The target is a glyoxalase-like domain-containing protein from unclassified Chloroflexota, possibly just one domain of it.

Target sequence: MSLRVLEVVIDCADHGSVVEFWAAALGYERQEVNEQYVGLVPPQPATPGRPPILFQKVPEPKVVKNRVHLDLAGDVMADEVARLVGLGATVIAERSLGALTWTVMADPAGNEFCVSGG

Starting nanobody binder: QVQLQESGGGLVQPGGSLRLSCAASGRLFGVANRSWFRQAPGKEREFVAVAAVVIDKTFYADSVQGRFTVSRDDAKNTVYLQMNSLKPEDTAVYYCAIDLKGEDGSSTRYWGQGTQVTVSA

Predicted complex (target, then binder):
């Protein structure tokens, strides 16, 4: 078995607010590639669970719920949710499975993702 | 065409209280968040508190947790910030904001003009 997740690719309308949101949210560094692509890379040293993100400009608008979500964990869920709302995210739902809880959010472009505690 | 009007700012002594209000008018469809931010002189605007409308929950910045309470009155399209145990570090212009979701799932943030809060002996 040799396949590994190299990076996450996110389609977007432009490299504006959605790229700035994820850079601040994850503490990632912006890397200019060209007019089509902008990357976000984790700070050094490399750690597991922090893949780079590549933003690809596409002409298609988002129409329906994303079929793939990032599932993020932080130390204190409520603190991370508050911080992300300040950066421009919106809260969609809070969900649970037994004792596990998580918050479903959307980034400024409407891409859904989840946040849970540590 | 969303208009936000803050009120309730002023001068208060350390340990005192103030209650800020922010009334919204215009076409308010898809309200997702009603929030408060502040900007102290020489600093960037920072998040203070939010009422997340869809799940009916509130969240706070660490610096105000336990001292500030955000609440809302949907019938009046108004959000409030109750500020207790005020400190000189809370001196800032306070802004309300509203996030509206469009049909494509993206959101737009609208800002009020701000109200000054000054905490000094």
């Amino acid at each position: 078995m040799s396949l590994r997740v190299l990076e996450v690719v996110i389609d977007c309308a432009d490299h504006g607010s959605v790229v700035e949101f994820w850079a601040a949210a994850l503490g990632y560094e912006r890397q200019e590639v060209n007019e089509q692509y902008v990357g976000l890379v984790p700070p050094q040293p490399a750690t597991p669970g922090r893949p780079p993100i590549l933003f690809q400009k596409v002409p298609e608008p988002k129409v329906v719920k994303n079929r793939v979500h990032l599932d993020l964990a932080g130390d204190v869920m409520a603190d991370e949710v508050a911080r992300l709302v300040g950066l421009g995210a919106t809260v969609i739902a809070e969900r649970s499975l037994g004792a596990l809880t998580w918050t479903v959010m959307a980034d400024p472009a409407g891409n859904e993702f989840c946040v849970s505690g540590g | 065409q969303v208009q936000l009007q803050e009120s309730g700012g002023g001068l208060v002594q350390p340990g005192g209280s103030l209650r800020l209000s922010c009334a919204a008018s215009g076409r308010l469809f898809g309200v997702a968040n009603r929030s408060w931010f502040r900007q102290a002189p020489g600093k960037e605007r920072e998040f203070v508190a939010v009422a997340a409308v869809v799940i009916d929950k509130t969240f706070y910045a660490d610096s105000v947790q336990g001292r500030f309470t955000v609440s809302r009155d949907d019938a009046k399209n108004t959000v409030y910030l109750q500020m207790n145990s005020l400190k000189p570090e809370d001196t800032a212009v306070y802004y309300c904001a509203i996030d509206l979701k469009g049909e494509d799932g993206s959101s737009t943030r609208y800002w009020g003009q701000g109200t000054q809060v000054t905490v000094s002996a």

All structures and binding outcomes here are computed predictions, not measurements.

Trial 1. What happens when the binder's CDR3 receives Lys101His and Gly105Tyr (numbering sequentially along each chain)?

Prediction: Binding is reduced, and the starting design stays. Lys101 originally hydrogen-bonds to the target's Thr90, while Gly105 only grazes its Gly110. Histidine may lack lysine's reach, and tyrosine may restrict a loop that needs glycine's flexibility. The variant has no reliable binding geometry, so its contacts are unknown.

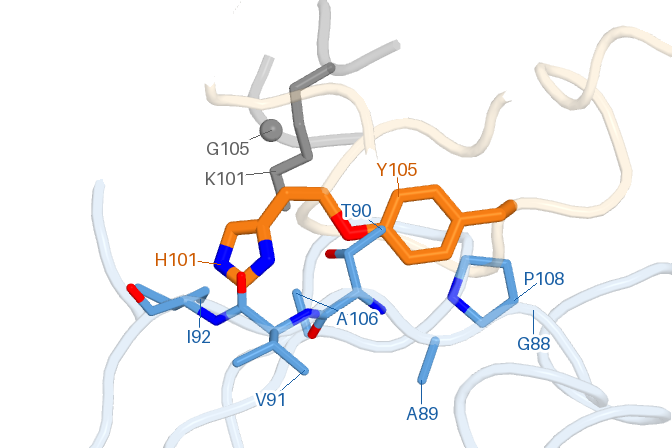
Lys101His and Gly105Tyr overlaid on the earlier pose near target Thr90 and Pro108, with old side chains gray, new ones orange and target residues blue. Throughout, dashed lines are the polar contacts of just the one model drawn; the text counts only contacts that most of the models share.

Trial 2. How does the binder fare with Asp99Gln and Gly105Ser, both in CDR3?

Prediction: It underperforms in silico and is set aside. Asp99 and Gly105 only brush the target's Thr90 and Gly110, respectively, and the variant cannot be placed with confidence. Such faint contacts explain little, though removing a charge or a glycine could alter the loop's shape.

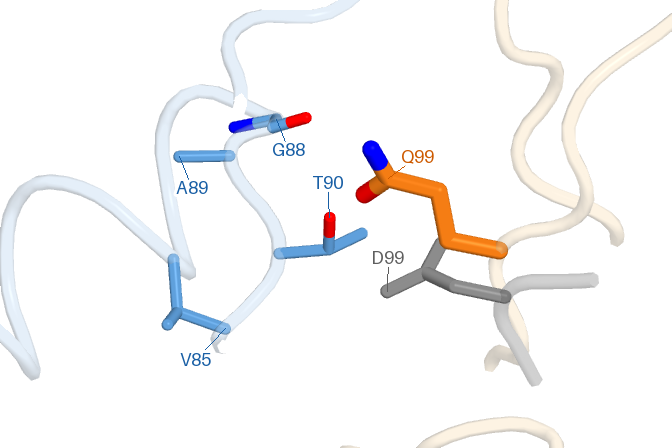
Asp99Gln overlaid on the earlier pose near target Ala89 and Thr90.

Trial 3. What do the CDR3 mutations Asp99Asn and Arg109Val do?

Prediction: They are expected to reduce affinity and are not kept. Besides Asp99's light touch on target Thr90, the starting design has Arg109 hydrogen-bonding to the backbone of target Val85 and Gly86, at the end of a helix. Valine's side chain cannot form such bonds, which may contribute to the variant's uncertain pose.

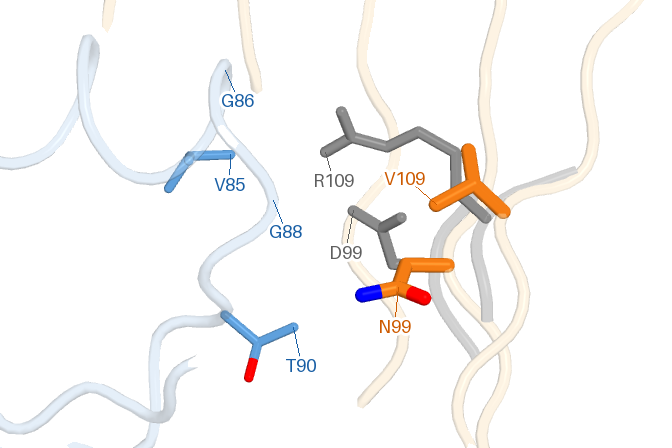
Arg109Val and Asp99Asn overlaid on the earlier pose near target Val85, Gly86 and Thr90.

Trial 4. What follows from Ala32Ile in CDR1 with Arg109Lys in CDR3?

Prediction: The variant is a poorer predicted binder and is dropped. No dependable pose shows whether isoleucine rests on the target's Thr90 as alanine does. Lysine preserves the charge at 109 but lacks arginine's broad guanidinium group, which suits the backbone carbonyls exposed at a helix end. Either mutation could be responsible.

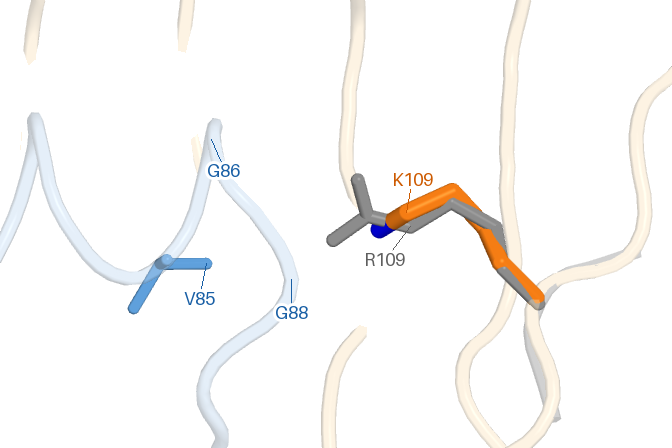
Arg109Lys overlaid on the earlier pose near target Val85, Gly86 and Gly88.

Trial 5. How do Val54Ile and Ile55Leu in CDR2 affect the design?

Prediction: Binding is reduced, so neither is retained. Val54 skims the target's Val91 and Ile92, and Ile55 lies against Val91, Ala93 and Glu94 of the same strand. Both replacements remain hydrophobic, yet the binding geometry becomes unclear, suggesting that side-chain shape matters along this strand.

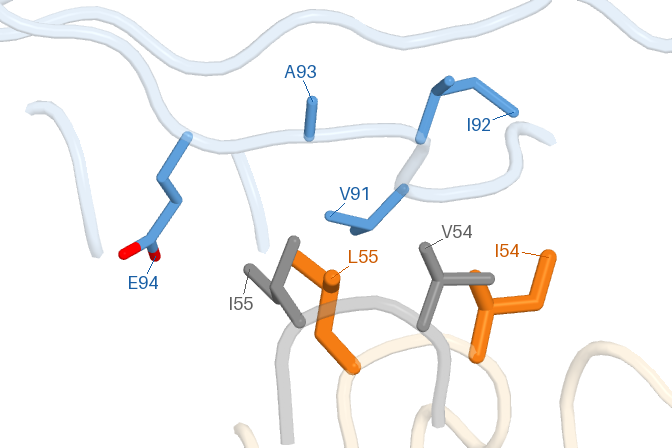
Ile55Leu and Val54Ile beside target Val91 through Glu94.

Trial 6. What is the effect of Lys57Tyr in CDR2 together with Arg109Lys?

Prediction: This pair underperforms in silico and is discarded. Lys57 lies against the target's Glu94 and forms a salt bridge with it, which neutral tyrosine cannot do. The arginine that bonds to target Val85 and Gly86 goes too, so the lack of a credible pose cannot be pinned on the salt bridge.

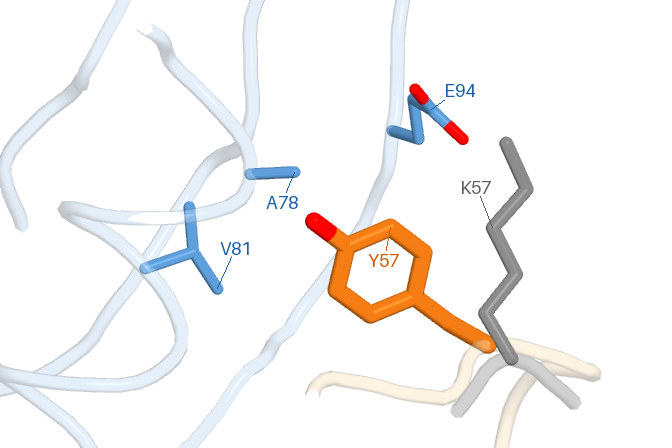
Lys57Tyr overlaid on the earlier pose near target Ala78, Val81 and Glu94.

Trial 7. And if Arg109Lys is paired with Asn33Ser in CDR1?

Prediction: Affinity is expected to fall, leaving the starting design in place. Asn33 hydrogen-bonds to the backbone of the target's Ala89, which the shorter serine may not reach. The pose is again unresolved. Arg109Lys has now fared poorly with different partners, casting suspicion on it without isolating it.

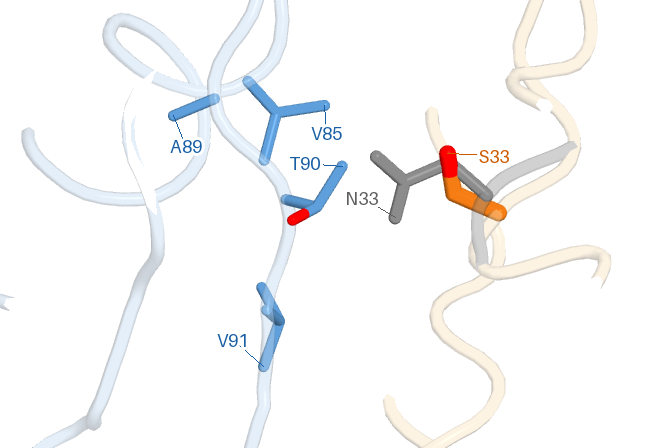
Asn33Ser overlaid on the earlier pose near target Ala89, Thr90 and Val91.

Trial 8. What comes of Asp99Ser and Ser107Asn in CDR3?

Prediction: The result is a poorer predicted binder, which is not kept. Asp99 sits at the edge of contact with target Thr90, as does Ser107 with target Gly88, Thr90 and Pro108. These slight contacts do not explain why the variant has no trustworthy pose, although every replacement of Asp99 so far removes its negative charge.

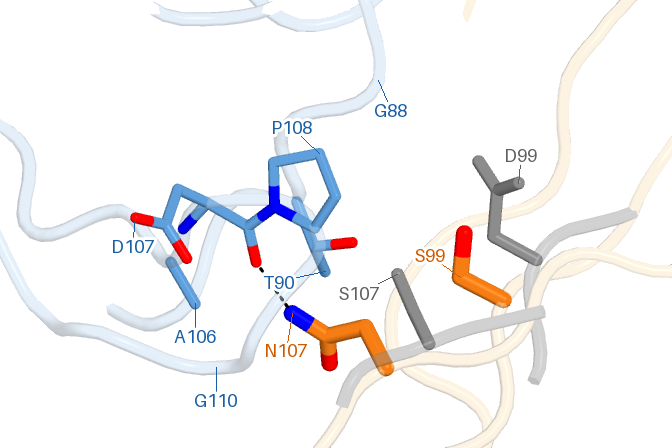
Ser107Asn and Asp99Ser near target Gly88, Thr90 and Pro108.

Trial 9. How does the binder respond to Ala52Pro and Val54Asn in CDR2?

Prediction: Binding is improved, and this becomes the best design so far. Pro52 rests on the target's Val91 as alanine did, and Asn54, like valine, only brushes target Val91 and Ile92. The unchanged contacts do not account for the gain. Proline may stiffen the loop, and asparagine often suits turns, but neither is tested alone.

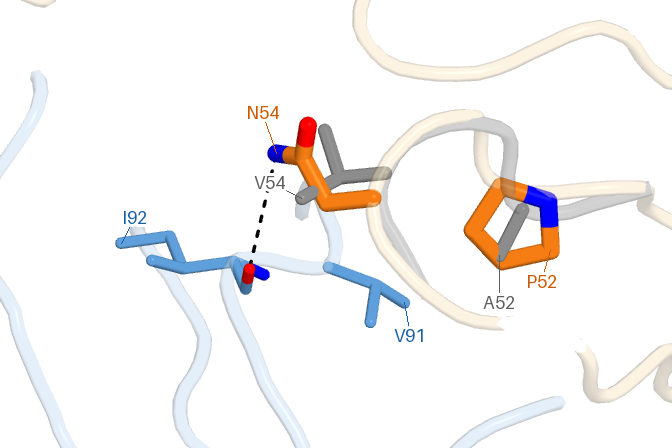
Val54Asn and Ala52Pro beside target Val91 and Ile92.

Trial 10. What happens when Asn33Trp in CDR1 and Arg109Tyr in CDR3 are added?

Prediction: Binding is sharply reduced, and both are discarded. In the best design so far, Asn33 touches target Thr90 and hydrogen-bonds to the backbone of target Ala89 and Val91, while Arg109 bonds to the helix end. Bulky rings probably cannot reproduce these polar contacts, and no convincing pose emerges.

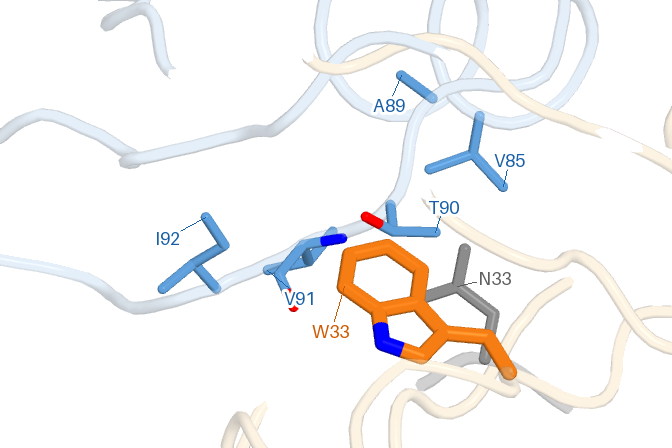
Asn33Trp overlaid on the earlier pose near target Ala89 through Ile92.

Trial 11. What do Pro52Leu in CDR2 and Ser107Arg in CDR3 bring?

Prediction: The variant underperforms badly in silico and is dropped. Before the mutations, Pro52 sits on target Val91, and Ser107 makes a backbone-to-backbone hydrogen bond with target Pro108. That bond needs no particular side chain, but it does need a close approach. Larger residues could crowd either site, though the pose is too uncertain to tell.

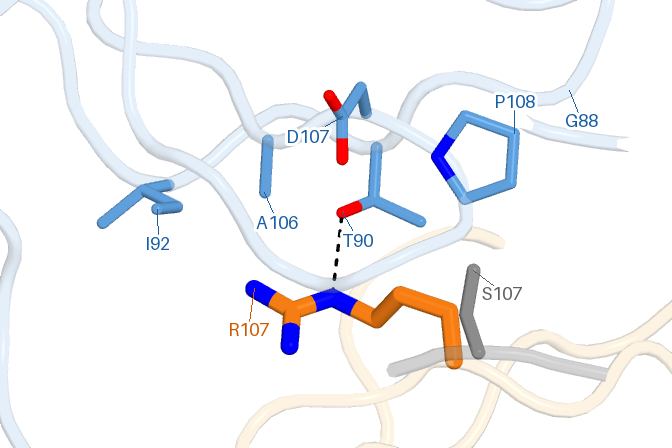
Ser107Arg near target Thr90, Asp107 and Pro108.

Trial 12. How does Ala32Thr in CDR1 combined with Lys57Gly in CDR2 fare?

Prediction: Binding is essentially unchanged, and the best design so far stays. Thr32 keeps alanine's contact with target Thr90. Gly57 gives up the salt bridge to target Glu94 and makes no lasting contact, while the binder's Ile55 settles against Glu94 and its Lys101 leaves Thr90. The salt bridge appears dispensable here, although other changes may offset its loss.

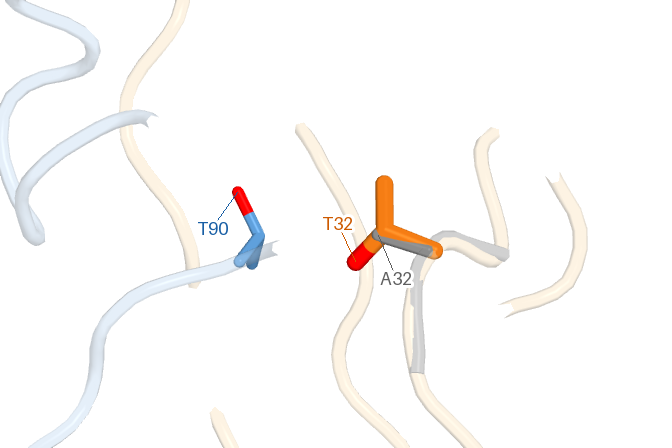
Ala32Thr beside target Thr90.

Trial 13. What is the outcome of Gly105Arg and Ser106Ala in CDR3?

Prediction: They are expected to reduce affinity greatly and are not adopted. Gly105 grazes the target's Ala109 and Gly110, and Ser106 lies against that same alanine. With the variant's placement unresolved, one can only infer that this loop needs glycine's flexibility, serine's hydroxyl or both.

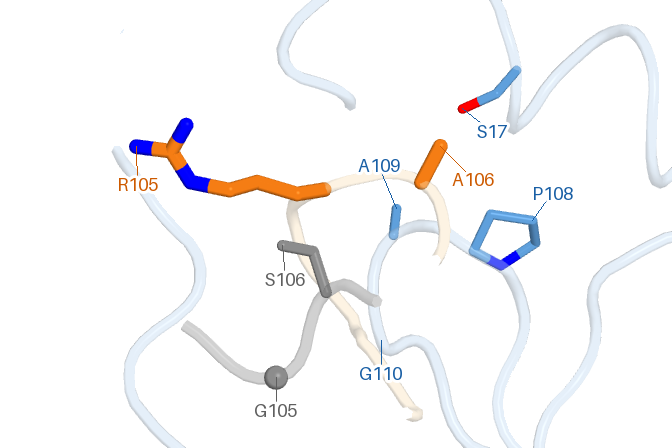
Ser106Ala and Gly105Arg overlaid on the earlier pose near target Pro108, Ala109 and Gly110.

Trial 14. What about Phe59Trp in CDR2 alongside Arg109Tyr?

Prediction: This is a much poorer predicted binder, with no dependable pose, and it is set aside. Phe59 covers a hydrophobic helix face formed by the target's Ala78, Val81 and Ala82, where tryptophan might be too large. However, Arg109Tyr removes the arginine bonded to target Val85 and Gly86 and could explain the decline by itself.

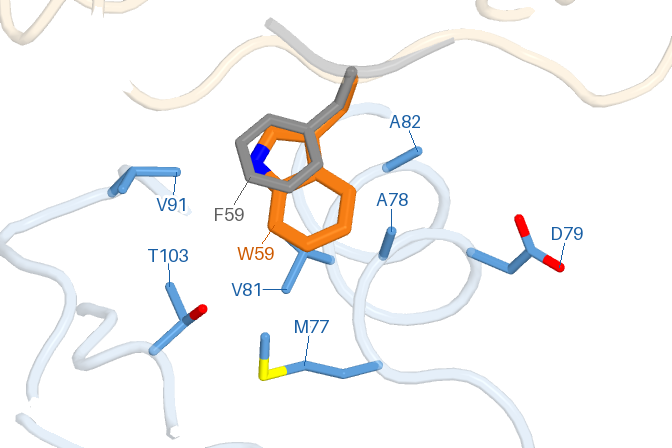
Phe59Trp overlaid on the earlier pose near target Ala78, Val81 and Ala82.

Trial 15. How does the design do with Gly105Trp and Ser106Trp in CDR3?

Prediction: Binding is greatly reduced, so neither is kept. Small residues near the target's Ala109 and Gly110 give way to very large ones, and the model no longer places the binder reliably. Crowding is plausible, but the poor result with serine at 105 in trial 2 suggests that glycine's backbone freedom may matter as well.

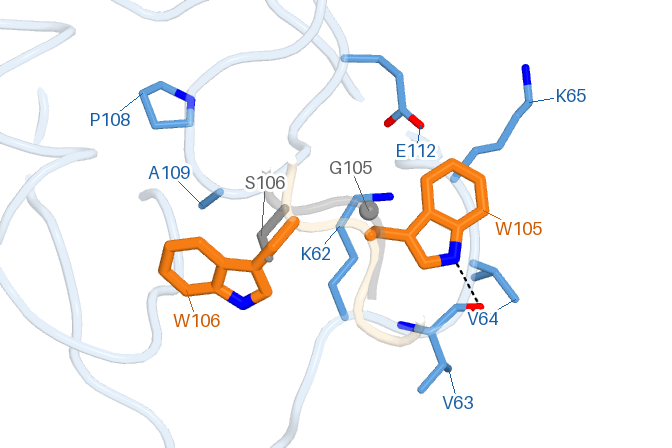
Gly105Trp and Ser106Trp near target Val63, Val64, Pro108 and Ala109.

Trial 16. What results from Ala32Leu in CDR1 and Lys101Arg in CDR3?

Prediction: The variant outperforms the best design so far in silico and replaces it. Leu32 keeps the contact with target Thr90, offering more hydrophobic surface than alanine. Position 101 trades its hydrogen bond and packing with Thr90 for a salt bridge to target Glu112, plausibly through arginine's longer reach. Either mutation may supply the gain.

Other contacts shift too. The binder's Asn33 gains packing against target Val91 and loses its bond to the Ala89 backbone, which binder Arg109 now engages. Binder Ile55 exchanges target Val91 for Glu94, and binder Ser107 loses its backbone bond to target Pro108.

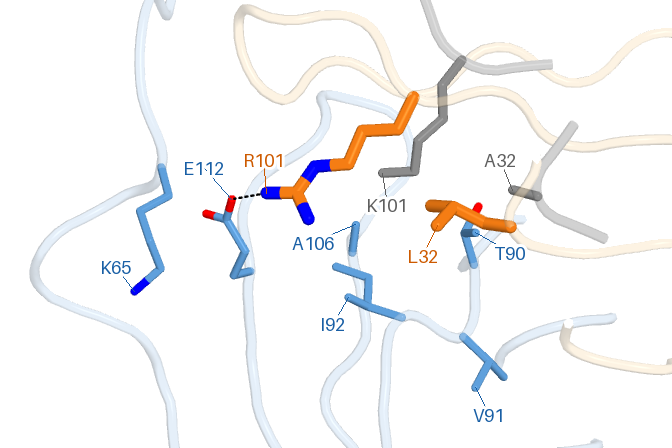
Lys101Arg and Ala32Leu near target Thr90, Ile92 and Glu112.

Trial 17. What do Phe29Thr and Arg34Met in CDR1 do?

Prediction: They are expected to enhance affinity, and both are carried forward. Neither position makes a persistent contact with the target before or after, so direct contacts do not explain the improvement. The mutations may help position the neighboring Leu32 and Asn33.

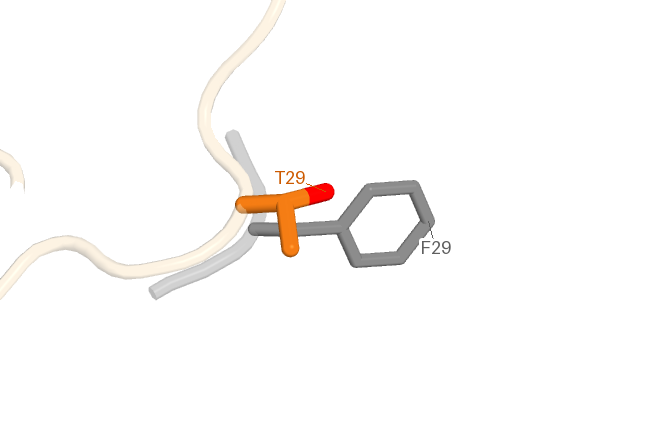
Phe29Thr, with no target residue close enough to be drawn.

Trial 18. What is the effect of Asp99Glu and Arg101Lys in CDR3?

Prediction: Binding is strongly reduced, and the mutations are not kept. In the best design so far, Asp99 hydrogen-bonds to target Thr90, whereas Glu99 merely rests against it. Arg101 forms a salt bridge with target Glu112 and bonds to the backbone of target Gly110, despite the nearby positive charge of target Lys62. Lys101 holds no stable contact.

The binder's Ser107 gains a hydrogen bond to target Thr90, but its Asn54 loses one to the target's Ile92 backbone, and its Phe59 and Arg109 lose packing against target Ala82 and Gly88, respectively. Both mutations conserve charge, so side-chain length and hydrogen-bond geometry probably matter.

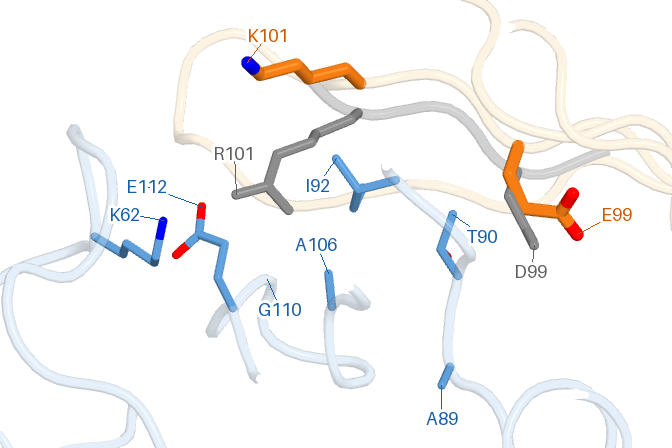
Arg101Lys and Asp99Glu near target Lys62, Thr90, Gly110 and Glu112.

The best design overall comes from trial 17 and carries Phe29Thr, Ala32Leu, Arg34Met, Ala52Pro, Val54Asn and Lys101Arg. It is a far better predicted binder than the starting design, with a confidently modelled interface.

Final sequence: QVQLQESGGGLVQPGGSLRLSCAASGRLTGVLNMSWFRQAPGKEREFVAVAPVNIDKTFYADSVQGRFTVSRDDAKNTVYLQMNSLKPEDTAVYYCAIDLRGEDGSSTRYWGQGTQVTVSA

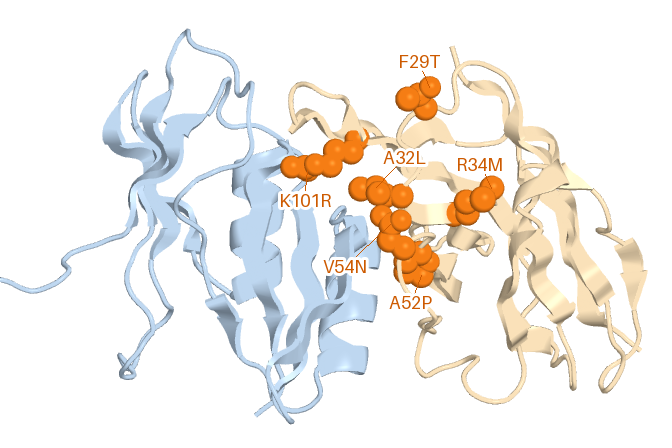
The final complex, with the target pale blue, the binder pale orange and side chains that differ from the start as orange spheres.

The predictions favor a binder that covers the target's helix from Ala78 to Gly86 with hydrophobic side chains, here framework Phe37 and Phe47 and CDR2 Val50 and Phe59. Along the target strand from Thr90 to Glu94, they favor nonpolar packing from Leu32, Pro52 and Ile55, with short polar side chains for hydrogen bonds: Asn33 to the backbone of target Val91, Asn54 to that of Ile92, and Asp99 to Thr90. Arginine suits binder position 109, reaching the backbone of target Val85 and Ala89, and position 101, reaching target Gly110 and Glu112. The binder's Lys57 salt bridge seems more negotiable, and its Asp62 remains near the like-charged target Asp79, an untested possible liability.

The predictions disfavor replacing the binder's Gly105, Asp99 or Arg109, adding bulk at 106 or 107, and assuming that lysine can stand in for arginine or glutamate for aspartate. Because every trial pairs its mutations, these preferences for individual positions remain inferences.